The target is a Tse2 ADP-ribosyltransferase toxin domain-containing protein from Cyanophyceae.

Target sequence: MPETPVPLYRQGNANSPRMDNVRDRDVDIYDYSGEKWVETFSNGISTFESPKLGRNWWRIDAGIQIPDSIILINDKNDHWGWRPAYTMRLLEYQELLKQVSIHFVRFN

Starting minibinder sequence: MLKFRRRERRGELSPELIEQQQQMFVDFAQSGPKGRRRAVKLLRDFYDFQGAELTEEEAEELYEEEYRRFVLQ

Here is the predicted structure of the unmutated complex.
Amino acid sequence: MPETPVPLYRQGNANSPRMDNVRDRDVDIYDYSGEKWVETFSNGISTFESPKLGRNWWRIDAGIQIPDSIILINDKNDHWGWRPAYTMRLLEYQELLKQVSIHFVRFN
Amino acid sequence: MLKFRRRERRGELSPELIEQQQQMFVDFAQSGPKGRRRAVKLLRDFYDFQGAELTEEEAEELYEEEYRRFVLQ
């Protein structure tokens, strides 16, 4: 089971890191059979090795187990994307991201 | 037949998900050039999860084989 390799940060709101706030700029989303599906090989949900400017940054420690169906990859500089590991329903991807979300703690 | 680079598989797919992926492949393969690209990507992702690392070329070769198997039957 892969784990987070370094501490990572994401700006959310006062209540959550909003990992499950998935938009078209995050992954490729398409309609199939009345449901939305997401593909891999795109940016994924963004996290960074350090917080940037502003408030509501959240932090996940190194050593946190990642669900099998999520790939966490360092694709440039200090950016780490949380991608679906295979084409899946958007709701399933969001649920996996919610499971990860519980391990984030408020940084500021 | 086709040889792929291997690594440890990430997990197992349920039979229901496998059936869903197969139906999606058949549907996408018959939906024009955009559908073909989705079908190729679907196969590549499916195999990658199971520990088979495919290049884009390998995924396209696999697509042609699976197309003959599941679409042209």

All structures and binding effects described here are computed predictions, and none is an experimental measurement.

The first mutant, R10->D, alters a binder loop arginine that lies against target I71 and hydrogen bonds to the backbone of target I70. The mutation is predicted to be deleterious relative to the starting design. The mutant cannot be placed reliably on the target, so its contacts are unknown, but a short, acidic side chain is unlikely to reproduce arginine's reach.

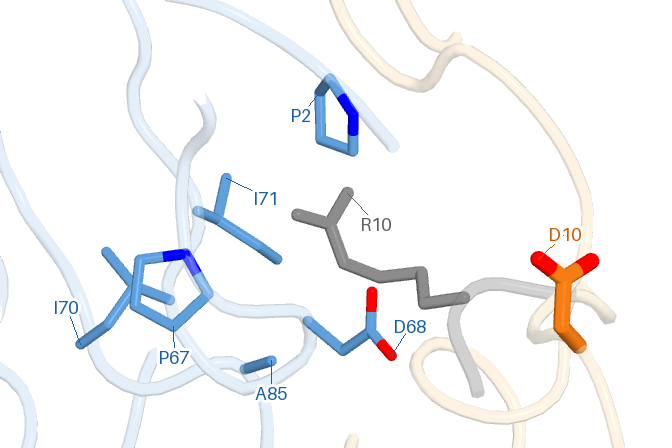
R10->D overlaid on the earlier pose near target I70 and I71, with the old side chain gray, the new one orange and target residues blue. In every panel, a dashed line is a polar contact in that particular model; some don't hold up in repeat predictions, and the text doesn't count them.

In the binder's second helix, F49->Y adds a hydroxyl to a ring that rests on target loop residues A85 and Y86. This is predicted to be strongly beneficial, and the mutant becomes the best design so far. The tyrosine touches only Y86, while binder M24 replaces binder L42 against target T87. Aromatic contact is preserved, but no new hydrogen bond appears, and the contacts do not explain so large a gain.

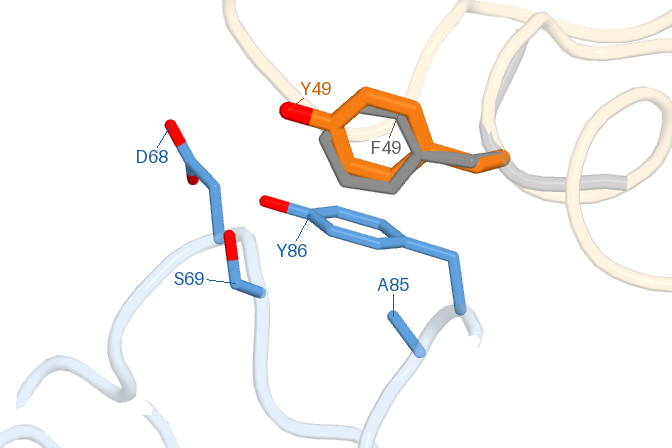
F49->Y beside target D68, S69, A85 and Y86.

With Y49 carried forward, L17->K puts a charge in the binder's first helix, where leucine contacts target Y86. The predicted effect is deleterious. Lysine leaves the ring and forms a salt bridge with target E92, and several other contacts rearrange. An exposed ion pair competes with water and may not repay the lost nonpolar contact.

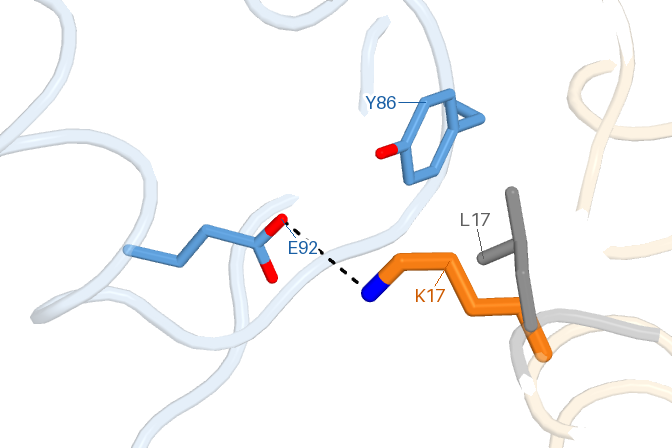
L17->K with target Y86 and E92.

R10->F offers an aromatic ring in place of the loop arginine, which in the best design so far leans on target I71. It is predicted to be deleterious. Phenylalanine finds no lasting partner, although binder Y49 gains contact with target A85. Hydrophobicity alone seems insufficient to reach the isoleucine from this loop.

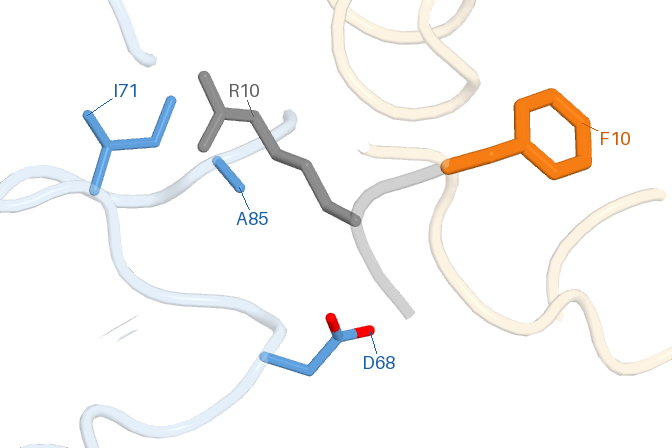
R10->F near target D68, I71 and A85.

D45->S shortens a second-helix aspartate that hydrogen bonds to target T40 and sits against both T40 and F41. The mutation is predicted to be beneficial and is kept alongside Y49. Serine hydrogen bonds to target E39 as well as T40. A small, neutral hydroxyl plausibly suits this loop because it can donate a hydrogen bond and removes a negative charge near the glutamate.

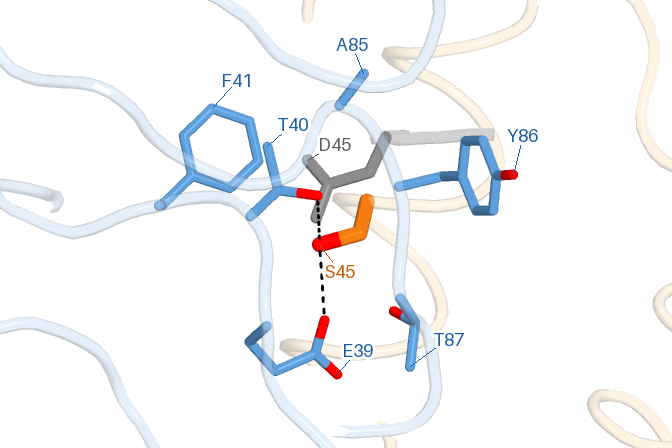
D45->S among target E39, T40, F41 and Y86.

In this new background, Y49->F removes the hydroxyl from the binder ring, which now meets target A85 and Y86. The reversion is predicted to be neutral, so tyrosine stays. Phenylalanine makes the same contacts, suggesting that the ring does the packing and that the hydroxyl's value depends on the surrounding sequence.

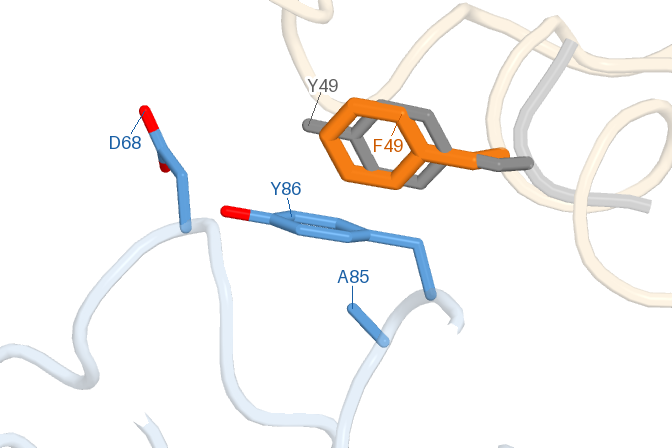
Y49->F beside target D68, A85 and Y86.

L17->K is tried with binder S45 present, where the leucine touches both W37 and Y86 of the target. Here it is predicted to be neutral, and leucine is retained. Lysine again trades ring contacts for a salt bridge with target E92. Elsewhere, binder K41 pairs with target E39 while binder R38 loses target D28, so gains and losses may roughly cancel.

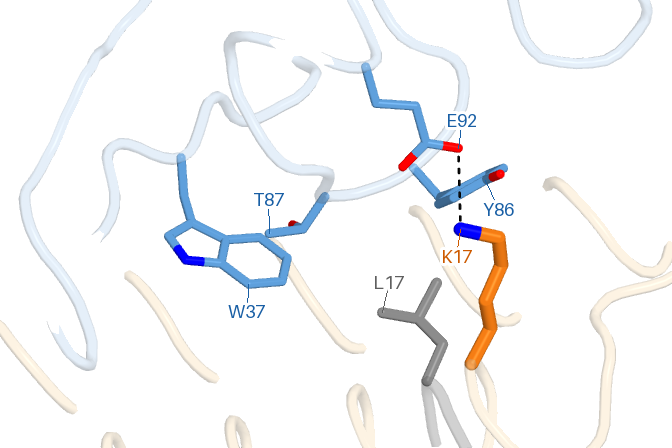
L17->K with target W37, Y86, T87 and E92.

D27->L replaces a first-helix aspartate that both touches and hydrogen bonds to Y32, on a target strand. The change is predicted to be strongly deleterious. Leucine still meets the tyrosine, but the hydrogen bond is gone, the binder shifts, and contacts made by its L13, L17 and M24 are lost. The polar bond probably helps to position the helix, a directional role that a hydrocarbon of similar size cannot fill.

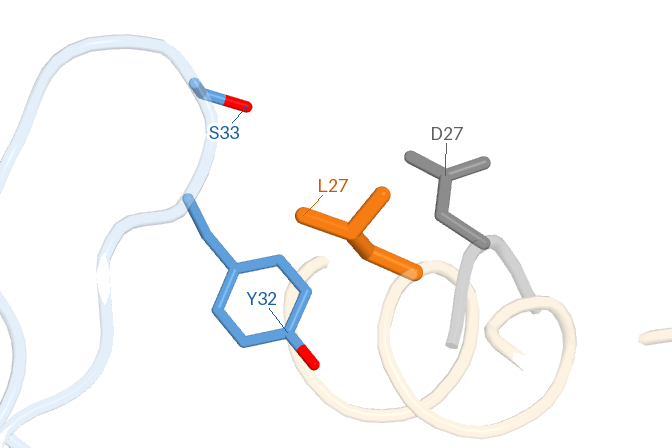
D27->L next to target Y32 and S33.

R44->K keeps the positive charge of a second-helix residue lying against target F41. The substitution is predicted to be deleterious. Lysine still reaches F41, but binder R38 and K41 lose their salt bridges to target D28, and binder S45 loses its bond to target E39. Arginine's flat guanidinium group may fit the ring in a way that keeps these neighbors aligned.

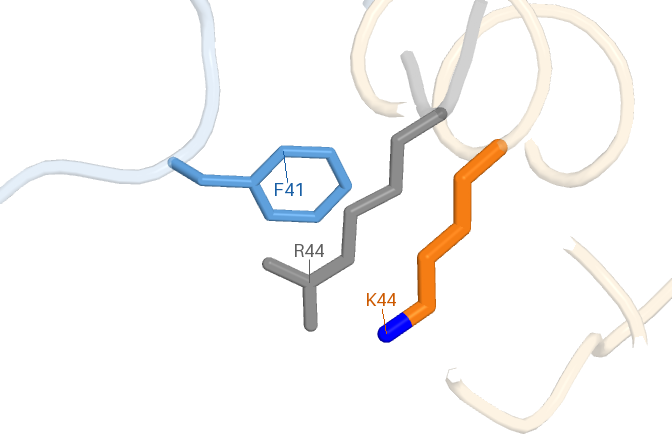
R44->K beside target F41.

Y49->K exchanges the binder ring on target A85 and Y86 for a flexible, charged chain. A strongly deleterious effect is predicted. Lysine retains only Y86, binder S45 loses its hydrogen bonds to target E39 and T40, and the salt bridge from binder K41 to target D28 breaks. Since phenylalanine is tolerated in the same background, the missing ring is the likely cause.

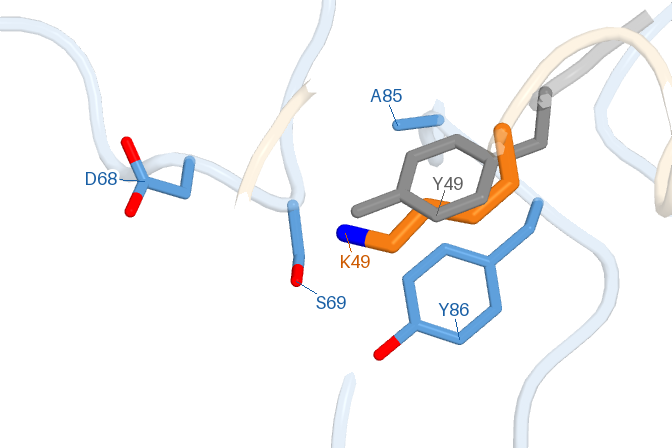
Y49->K near target D68, S69, A85 and Y86.

F28->W enlarges a first-helix ring that contacts the target strand residues Y30 and Y32. The mutation is predicted to be neutral and is not kept. Tryptophan touches the same tyrosines, while binder M24 loses target Y30 and binder R38 loses target D28. The extra aromatic surface finds no new partner, which may be why it brings no advantage.

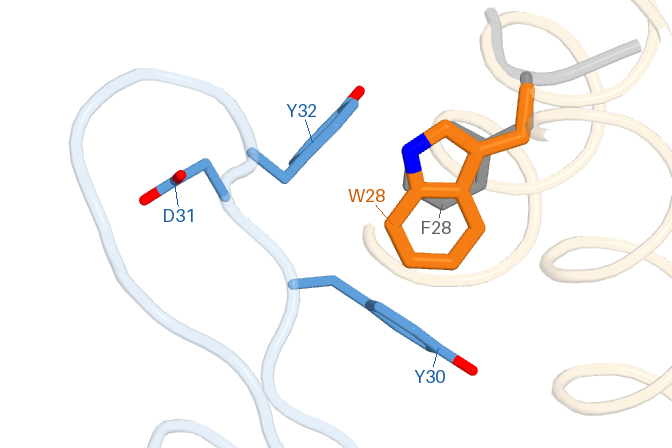
F28->W alongside target Y30, D31 and Y32.

Q20->W places a bulky ring where a first-helix glutamine meets target W37. It is predicted to be deleterious. Tryptophan spreads across target Y32, S33, W37 and R89, and binder E16 forms a salt bridge with that arginine. However, binder Q21 loses its hydrogen bond to the backbone of target T87, and the salt bridges to target D28 disappear. The broader contact apparently costs more in polar interactions than it returns.

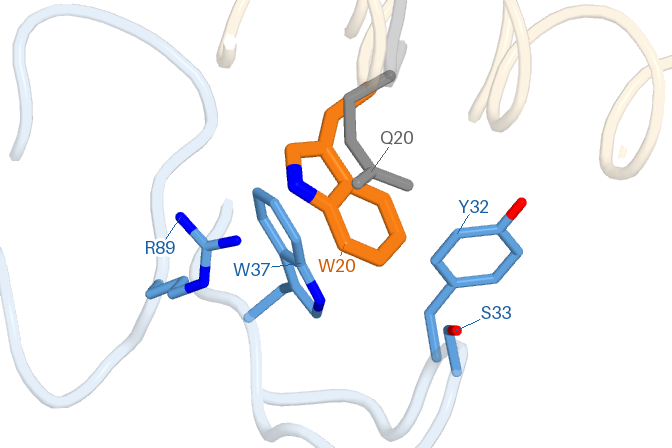
Q20->W among target Y32, S33, W37 and R89.

R10->M substitutes a flexible, uncharged chain for the binder arginine on target I71. The predicted result is deleterious. Methionine makes no persistent contact, and the rest of the interface is unchanged. Together with the aspartate and phenylalanine mutants, this suggests that the position needs arginine's length, its charge, or both.

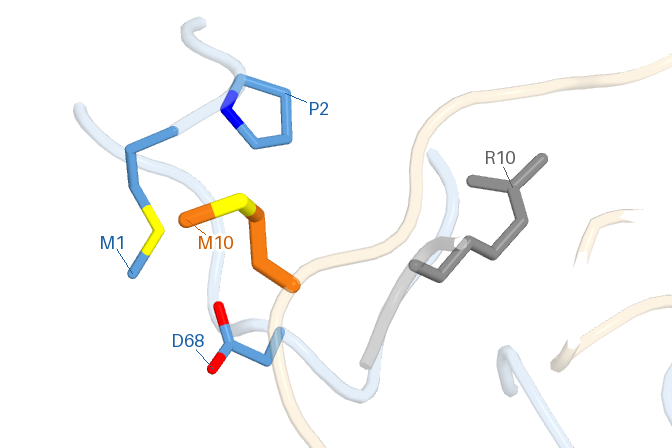
R10->M near target M1, P2 and D68, with the old binder overlaid on the new pose.

Q21->F removes the first-helix amide that hydrogen bonds to the backbone of target T87. This mutation is predicted to be deleterious. The ring lies against target Y86 and T87 but cannot make that bond, and binder L17, M24 and R38 also lose contacts. An exposed backbone group is probably better served by a polar partner than by a nonpolar cover.

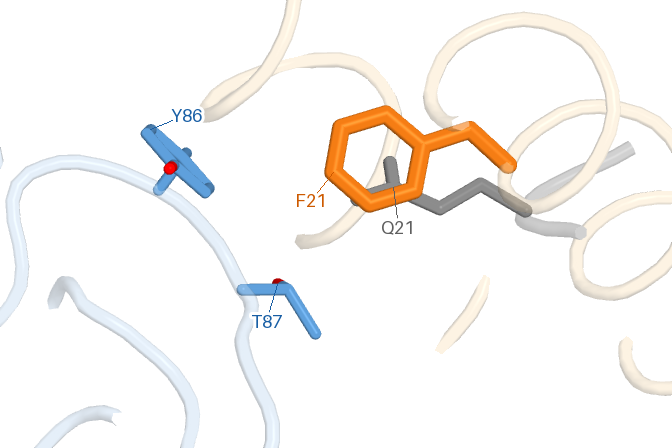
Q21->F beside target Y86 and T87.

R38->H alters a second-helix arginine that rests on target Y30 and forms a salt bridge with target D28. The exchange is predicted to be deleterious. Histidine keeps the tyrosine contact but not the salt bridge, and nothing else changes. Being shorter and mostly uncharged, it is presumably a poorer match for this acidic neighborhood.

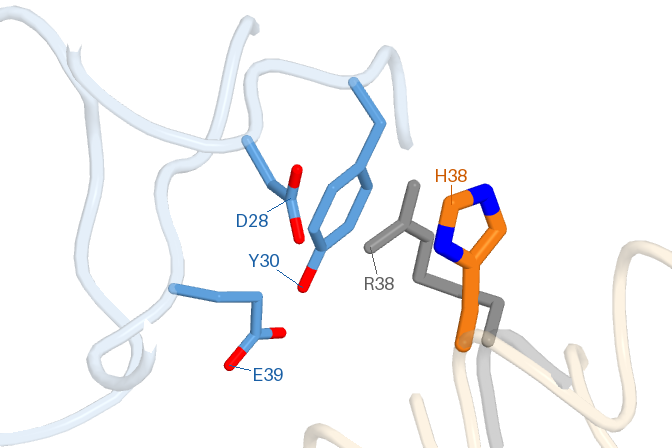
R38->H with target D28, Y30 and E39.

M24->I introduces branching at a first-helix position that touches target Y30, Y32 and W37. The effect is predicted to be neutral, and methionine stays. Isoleucine gives up Y30 but holds Y32 and W37, so nonpolar contact with those rings may be enough.

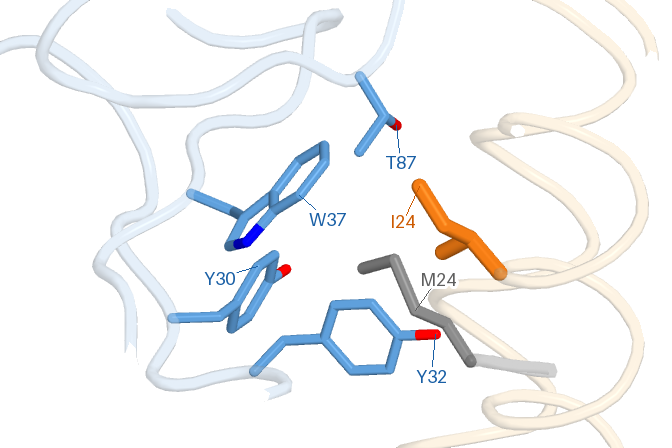
M24->I among target Y30, Y32, W37 and T87.

F28->L swaps the binder ring on target Y30 and Y32 for a smaller aliphatic group. It is predicted to be beneficial, and joins S45 and Y49 in the best design so far. Leucine only grazes target Y30, while binder M24, K41 and S45 gain packing with target T87, F41 and T40, respectively. Other contacts lapse, including the salt bridge from binder R38 to target D28. Less bulk may let the helices settle differently, though the contacts give no clear explanation.

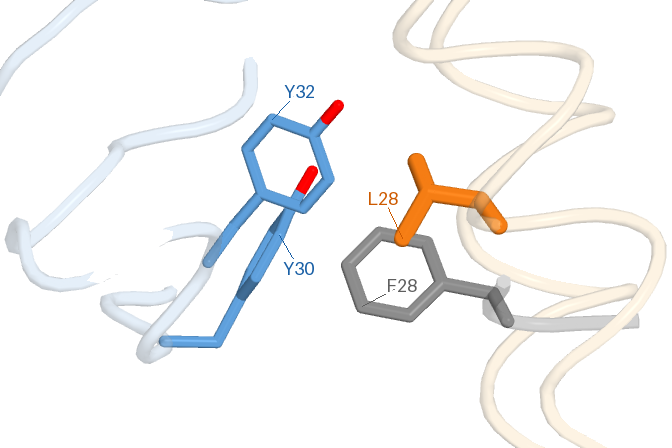
F28->L next to target Y30 and Y32.

R38->I makes a nonpolar residue of the binder arginine that now touches only target Y30. The mutation is predicted to be deleterious. Isoleucine keeps that contact, but the packing just gained by binder M24, K41 and S45 is lost. As with histidine, reduced length and charge may be responsible, even with no salt bridge to break.

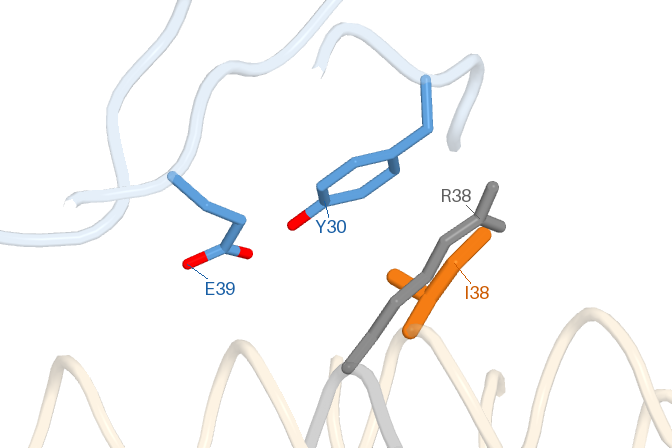
R38->I near target Y30 and E39.

M24->V shortens the binder methionine, which now spans target Y30, Y32, W37 and T87. A neutral effect is predicted, and the mutation is not kept. Valine retains Y32 and W37, and binder F46 gains contact with target Y86. Like isoleucine, it suggests that this site tolerates nonpolar side chains of different sizes.

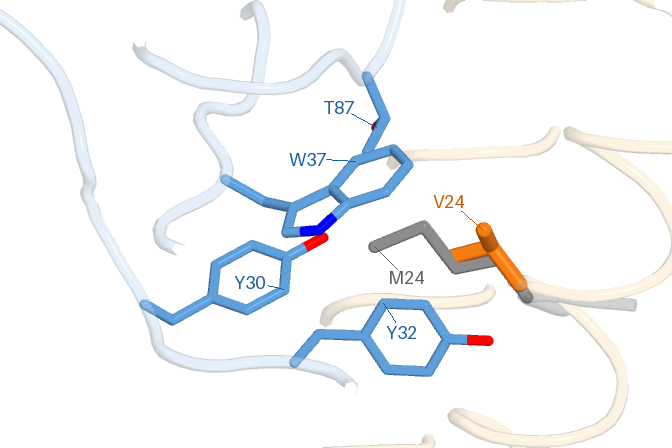
M24->V with target Y30, Y32, W37 and T87.

The best design overall carries F28->L/D45->S/F49->Y, a combination predicted to be strongly beneficial relative to the start, with a confidently modelled interface.

Final sequence: MLKFRRRERRGELSPELIEQQQQMFVDLAQSGPKGRRRAVKLLRSFYDYQGAELTEEEAEELYEEEYRRFVLQ

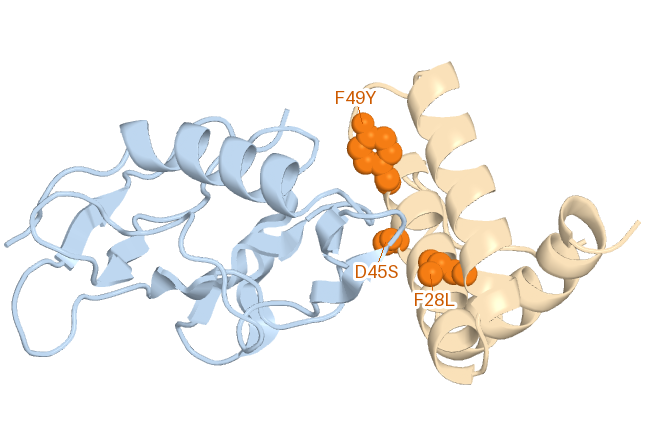
The final complex, with the target pale blue, the binder pale orange and side chains that differ from the start as orange spheres.

The predictions favor a binder that covers the target's aromatic side chains while preserving specific hydrogen bonds. On the first helix, these bonds run from binder D27 to target Y32 and from binder Q21 to the backbone of target T87, and a hydrophobic replacement is disfavored at both, strongly so at position 27. Around them, moderate size is sufficient: methionine, isoleucine or valine at binder position 24 against target Y32 and W37, leucine in preference to a ring at 28, and glutamine in preference to tryptophan at 20. Binder L17 covers target Y86, and trading it for a salt bridge brings no predicted gain.

On the second helix, the predictions favor an aromatic ring at position 49 against target A85 and Y86, with tyrosine matching or exceeding phenylalanine and lysine far behind. They prefer small, neutral serine to aspartate at position 45, beside target E39 and T40. Arginine outranks every replacement tried at binder positions 38 and 44 and at loop position 10, facing target Y30, F41 and I71, respectively. The changes to avoid are those that remove these arginines or the ring at position 49, or that add contact area at the expense of an existing hydrogen bond.